An antibody Fv against an Lrp/AsnC ligand binding domain

The surface covered by this binder was one face of a helix, rich in tyrosines and acidic side chains, together with the loops beside it. It belongs to an Lrp/AsnC ligand binding domain-containing protein from Paracoccus. Every structure and every outcome described here was computed, and none was measured.

Target sequence: MRPVFVQFRCTPGKTYEVADAIYDREVVSELYSTSGEYDLLAKVYVPEDEDVGHYLSERLFDIPGINRTLTTMTFRAF

Starting Fv: VH: EVQLVESGGGLVQPGGSLRLSCAASGFSYPVLTMHWVRQAPGKGLEWVGWIPFVDGETDYADSVKGRFTISADTSKNTAYLQMNSLRAEDTAVYYCARLSVTNSYWGQGTLVTVSS VL: DIQMTQSPSSLSASVGDRVTITCRASQDIDDYLAWYQQKPGKAPKLLIYSADRLQSGVPSRFSGSGSGTDFTLTISSLQPEDFATYYCQQYDSLPWTFGQGTKVEIK

Numbering runs sequentially along each chain rather than following an antibody scheme. Binder residues carry HC or LC, for heavy or light chain, and residues without a prefix are the target's.

At the start, the heavy chain lay along the helix from Tyr16 to Asp24 and reached Glu26 just beyond it. The light chain met Glu17 and the loop residues Thr11, Lys14, Asp62 and Pro64. Each trial was built on the current lead, initially this starting design, and compared with it.

The first trial was HC Tyr105Ile, in CDR-H3, where the tyrosine only grazed Asp24. Against the target, the variant was predicted to perform on par with the current lead. The isoleucine made no lasting contact, so the ring had probably contributed little. The edit was not kept.

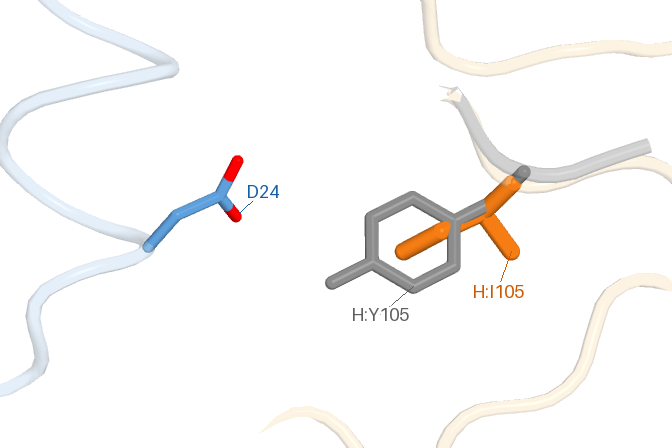
HC Tyr105Ile near Asp24, with the old side chain in gray, the new one in orange and target residues in blue. These views use one predicted model apiece and draw its polar contacts as dashes; the text follows the consensus of the predictions, so the two can differ.

Trial 2 combined HC Pro52Ala in CDR-H2 with LC Leu94Tyr in CDR-L3. The proline rested against Tyr16, while the leucine had no steady partner. With both swapped in, the Fv ended up a stronger predicted binder and became the current lead. HC Ala52 still packed against Tyr16, LC Tyr94 formed a hydrogen bond to Glu17, and HC Thr102 picked up contact with Ile63. A tyrosine hydroxyl is a good donor for a carboxylate, which makes the new bond an attractive explanation, but neither edit was tested alone.

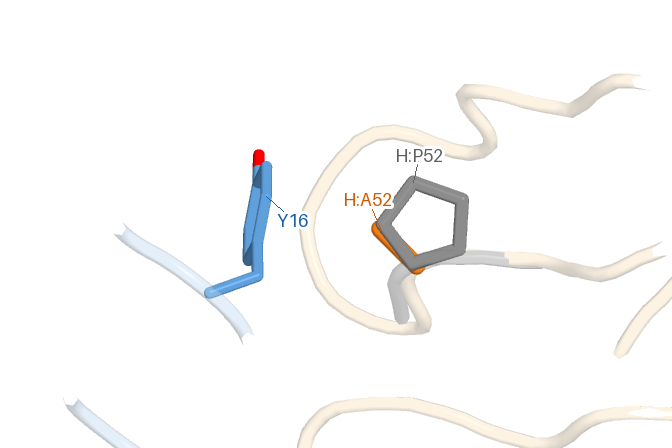
HC Pro52Ala beside the target's Tyr16.

Trial 3 made HC Thr102Asp in CDR-H3, where the threonine sat against Ala21, Ile63 and Pro64. The change seemed to help predicted binding and was carried forward. The aspartate stayed against Pro64 and formed a salt bridge with Arg25, while HC Val101 gained a backbone-to-backbone hydrogen bond with Glu17 and LC Tyr32 settled against Thr11. There were costs, since the new charge lay close to Asp24 and HC Ser100 lost its hydrogen bond to that residue. Pairing with a basic residue at the end of this acidic helix apparently outweighed them.

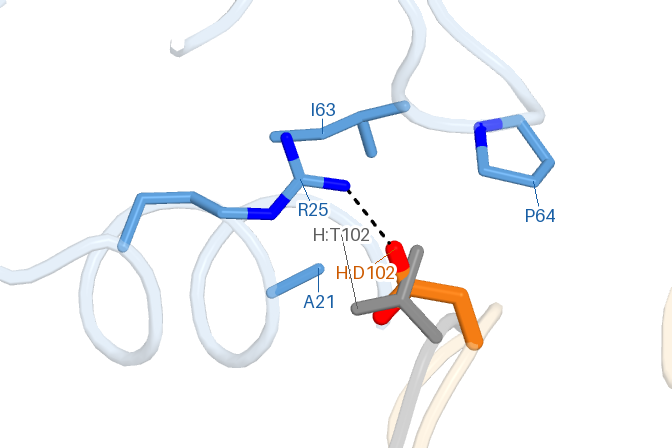
HC Thr102Asp with Ala21, Arg25, Ile63 and Pro64.

Trial 4 paired HC Arg98Ser with HC Val101Phe, both in CDR-H3. The arginine formed salt bridges with Asp20 and Asp24 and also bonded to the Asp20 backbone. The valine, besides its backbone bond, nestled against Glu17, Val18 and Pro64. The variant was predicted to perform far worse than the current lead and was dropped. It could not be placed reliably on the target, so there were no new contacts to read. Serine could not replace the arginine's charge, and phenylalanine may have been too large for the valine's niche. Either could have been responsible.

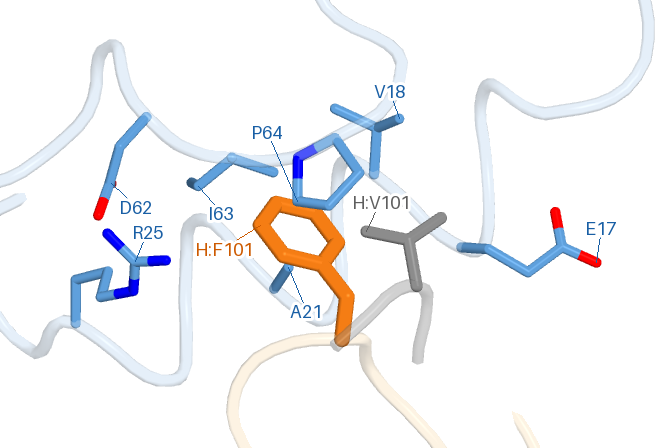
HC Val101Phe overlaid on the earlier design's pose, with target residues including Glu17, Val18 and Pro64.

Trial 5 was LC Tyr32Trp in CDR-L1. The tyrosine hydrogen-bonded to Thr11 and leaned on both Thr11 and Lys14. Swapping in tryptophan gave a stronger predicted binder, which became the current lead. The hydrogen bond disappeared, but the indole covered Thr11 and Lys14 and extended to Pro64 and Gly65. Proline and glycine offer a ring a surface it can approach closely, and spanning both target loops was probably worth more than the hydroxyl.

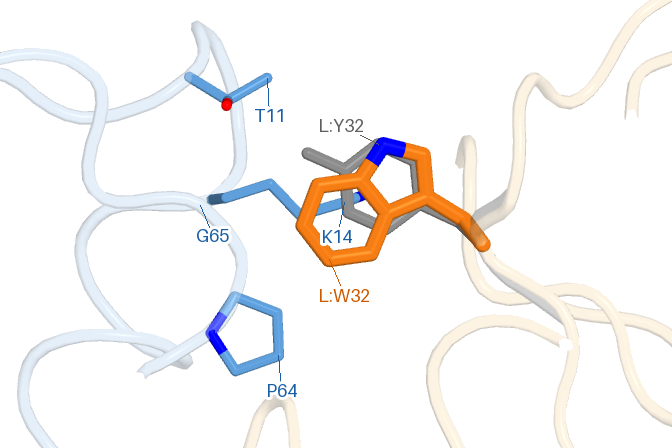
LC Tyr32Trp with Thr11, Lys14, Pro64 and Gly65.

Trial 6 joined HC Leu32Ile in CDR-H1 to HC Asp55Ile in CDR-H2. The leucine lay against Ala19, Asp20 and Tyr23, with its backbone bonded to Asp20, and the aspartate hydrogen-bonded to Tyr16. Together the changes seemed to do little to predicted binding, and neither was kept. HC Ile32 preserved the leucine's contacts and added Tyr16, HC Ile55 packed against Tyr16 in place of the hydrogen bond, and HC Thr33 gained a backbone bond to Asp20. This looked like an even trade of polar for nonpolar contact.

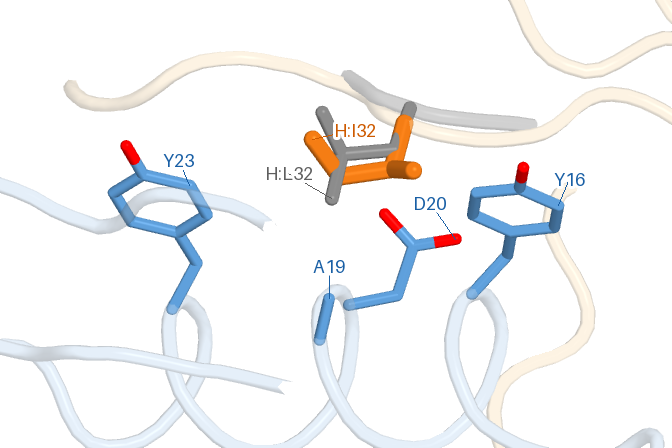
HC Leu32Ile with Tyr16, Ala19, Asp20 and Tyr23.

Trial 7 again replaced the Tyr16 hydrogen-bond partner through HC Asp55Ile, this time alongside HC Asn103Ser in CDR-H3, where the asparagine only brushed Asp24. The variant was predicted to perform about as well as the current lead, which stayed in place. The isoleucine lay against Tyr16, the serine hydrogen-bonded to Asp24, and the HC Thr33 backbone bond reappeared. An exposed hydrogen bond often gains little over bonding to water, which may explain the lack of benefit.

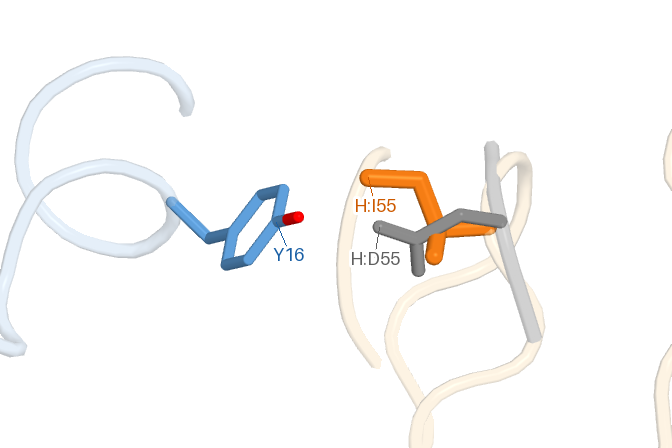
HC Asp55Ile beside Tyr16.

Trial 8 took HC Leu32Ile alone, at the position facing Ala19, Asp20 and Tyr23. With isoleucine swapped in, the Fv was predicted to bind much like the current lead, and the edit was left behind. The side chain again reached Tyr16 and HC Thr33 gained its backbone bond, while HC Asp55 packed against Tyr16 and HC Glu57 hydrogen-bonded to it. These extra contacts brought no evident advantage, suggesting that either isomer filled the space adequately.

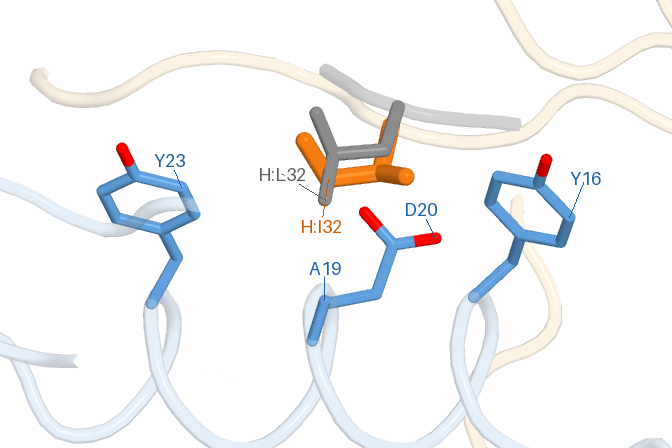
HC Leu32Ile among Tyr16, Ala19, Asp20 and Tyr23.

Trial 9 was LC Trp96Tyr in CDR-L3, where the tryptophan packed against Glu17. The change seemed to leave predicted binding where it was, and it was not adopted. The tyrosine offered Glu17 a hydrogen bond, which plausibly just made up for the smaller ring.

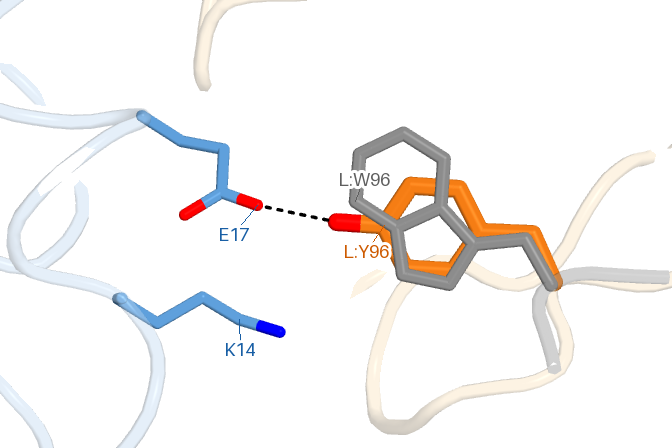
LC Trp96Tyr with Lys14 and Glu17.

Trial 10 combined HC Leu32Ile with LC Arg53Ser in CDR-L2. The leucine sat on the helix at Ala19, Asp20 and Tyr23, and the arginine hydrogen-bonded to the backbone of Asp62. Against the target, this variant was predicted to do far worse than the current lead and was discarded. No trustworthy binding arrangement emerged. Because the isoleucine had been harmless alone, suspicion fell on the loss of the arginine.

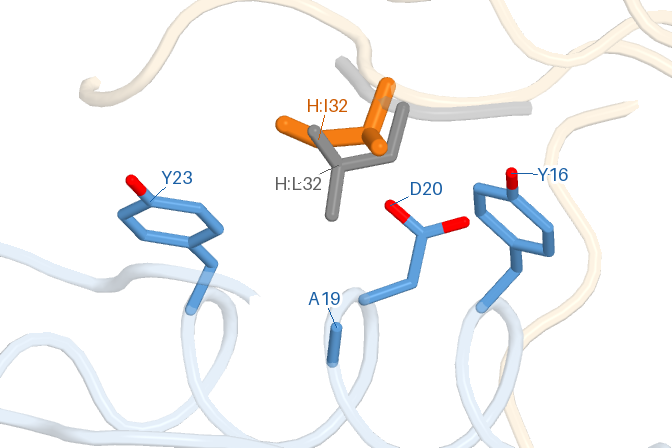
HC Leu32Ile superimposed on the earlier design's pose, with Tyr16, Ala19, Asp20 and Tyr23.

Trial 11 put HC Leu32Ile together with LC Trp96Tyr, replacing the leucine against Ala19, Asp20 and Tyr23 and the tryptophan against Glu17. With both swapped in, the expected binding was about that of the current lead, so neither was retained. The isoleucine added Tyr16, the tyrosine bonded to Glu17, and HC Thr33 made its backbone bond to Asp20. Each edit behaved as it had separately, with no sign that they reinforced each other.

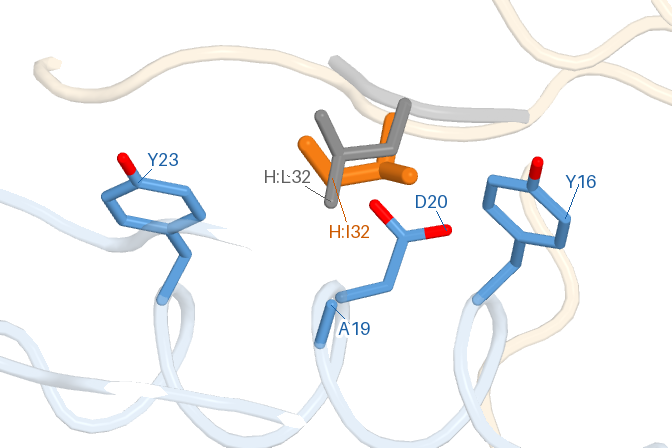
HC Leu32Ile and the target's Tyr16, Ala19, Asp20 and Tyr23.

Trial 12 isolated LC Arg53Ser, removing the side chain that reached the Asp62 backbone. The change seemed to hurt predicted binding badly and was rejected. The Fv took up a different pose, in which the serine hydrogen-bonded to Arg68. Serine is presumably too short to make the original bond, and the shift suggested that this modest-looking contact helped fix the orientation of the whole binder.

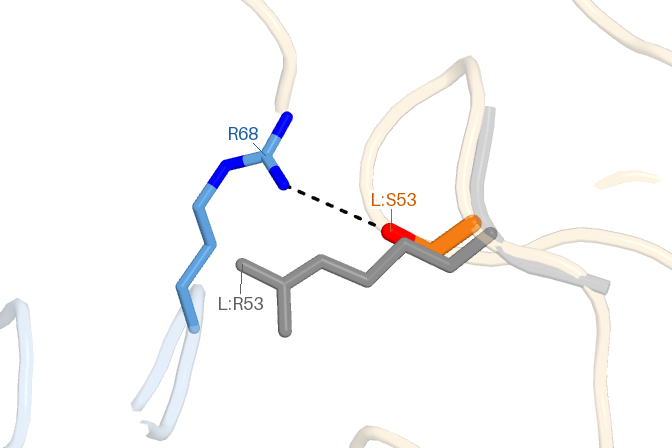
LC Arg53Ser with Arg68, the old binder laid onto the new pose.

Trial 13 combined HC Pro30Arg in CDR-H1 with HC Ala52Gln in CDR-H2. The proline lay against Tyr23 and the alanine against Tyr16. The variant was predicted to perform far worse than the current lead and was set aside. Both new side chains still touched the same tyrosines, and the only contact lost was the packing of HC Thr33 on Tyr16, which hardly explains so large a drop. Glutamine may have crowded its site, or CDR-H1 may have missed the proline's rigidity, but the two edits were not separated.

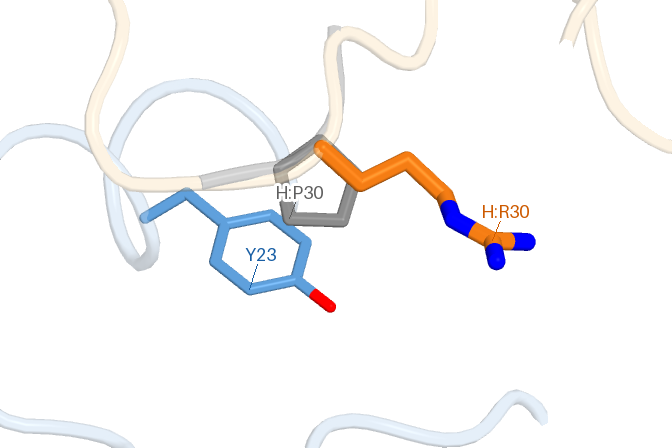
HC Pro30Arg beside Tyr23.

Trial 14 paired HC Ser100Gln in CDR-H3 with LC Arg53Lys. The serine sat against Asp20 and Ala21, and the arginine bonded to the Asp62 backbone. Swapping in the pair gave a far weaker predicted binder, which was not kept. The modelling found no dependable pose. Glutamine may not have fitted so close to the helix, and lysine, although still positive, lacks arginine's reach and its flat array of donors. The blame could lie with either.

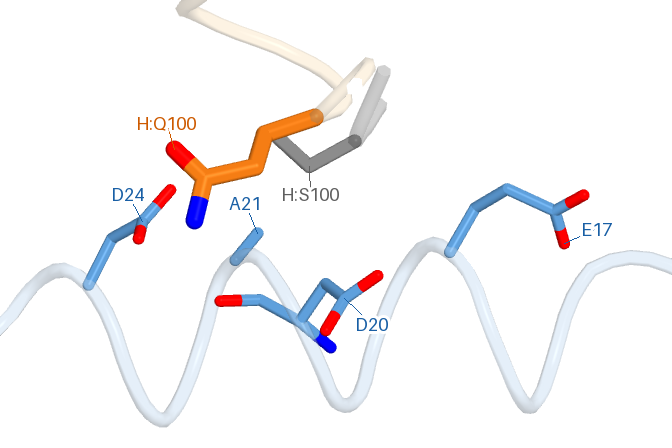
HC Ser100Gln overlaid on the earlier design's pose, with Glu17, Asp20, Ala21 and Asp24.

Trial 15 combined HC Ala52Leu with HC Arg98Leu, replacing the alanine against Tyr16 and the arginine that bridged Asp20 and Asp24. The changes seemed to hurt predicted binding severely, and both were dropped. Again the Fv could not be positioned with confidence. Leucine would leave the aspartates without their positive partner, echoing trial 4, though added bulk beside Tyr16 may also have contributed, as it may have in trial 13.

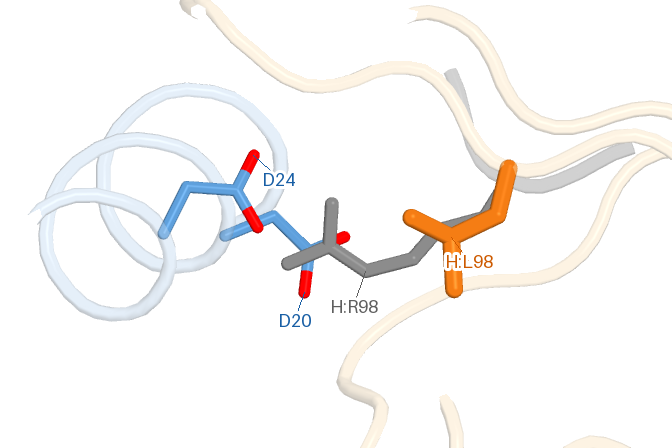
HC Arg98Leu superimposed on the earlier design's pose, with Asp20 and Asp24.

Trial 16 was LC Arg53Tyr, at the position bonded to the Asp62 backbone. Against the target, the variant was predicted to perform far worse than the current lead and was not adopted. The pose changed, and the tyrosine packed against Arg68. A large side chain with a hydroxyl thus did no better at holding the site than serine, which pointed to a need for the arginine's guanidinium group.

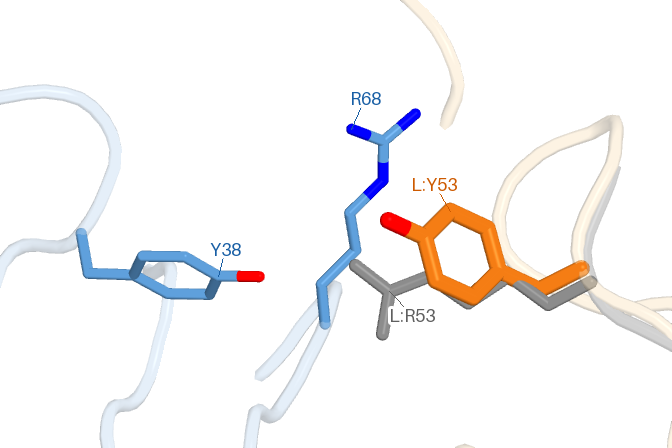
LC Arg53Tyr with Tyr38 and Arg68, the old binder laid onto the new pose.

The best design overall was the one from trial 5, carrying HC Pro52Ala, HC Thr102Asp, LC Tyr32Trp and LC Leu94Tyr. It was predicted to bind far better than the starting Fv, with a confidently modelled interface.

Final Fv: VH: EVQLVESGGGLVQPGGSLRLSCAASGFSYPVLTMHWVRQAPGKGLEWVGWIAFVDGETDYADSVKGRFTISADTSKNTAYLQMNSLRAEDTAVYYCARLSVDNSYWGQGTLVTVSS VL: DIQMTQSPSSLSASVGDRVTITCRASQDIDDWLAWYQQKPGKAPKLLIYSADRLQSGVPSRFSGSGSGTDFTLTISSLQPEDFATYYCQQYDSYPWTFGQGTKVEIK

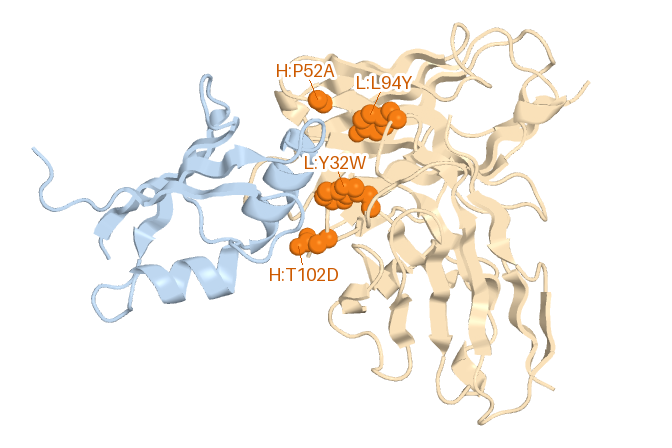
The whole final complex, with the target in pale blue, the binder in pale orange and the side chains that differ from the start as orange spheres.

For this target, the predictions favor a binder that answers the charges along the helix. That means arginine at HC 98 for Asp20 and Asp24, aspartate at HC 102 for Arg25, and probably tyrosine at LC 94 as a donor to Glu17. Over the loops, they favor a broad tryptophan at LC 32, spanning Thr11, Lys14, Pro64 and Gly65, and arginine at LC 53 for the Asp62 backbone. Leucine or isoleucine served at HC 32 and tryptophan or tyrosine at LC 96, while HC 55, 103 and 105 also appeared tolerant.

The clearest thing the predictions warn against is replacing LC Arg53. They also discourage removing HC Arg98 or enlarging the compact residues at HC 30, 52, 100 and 101, although that evidence came only from paired edits.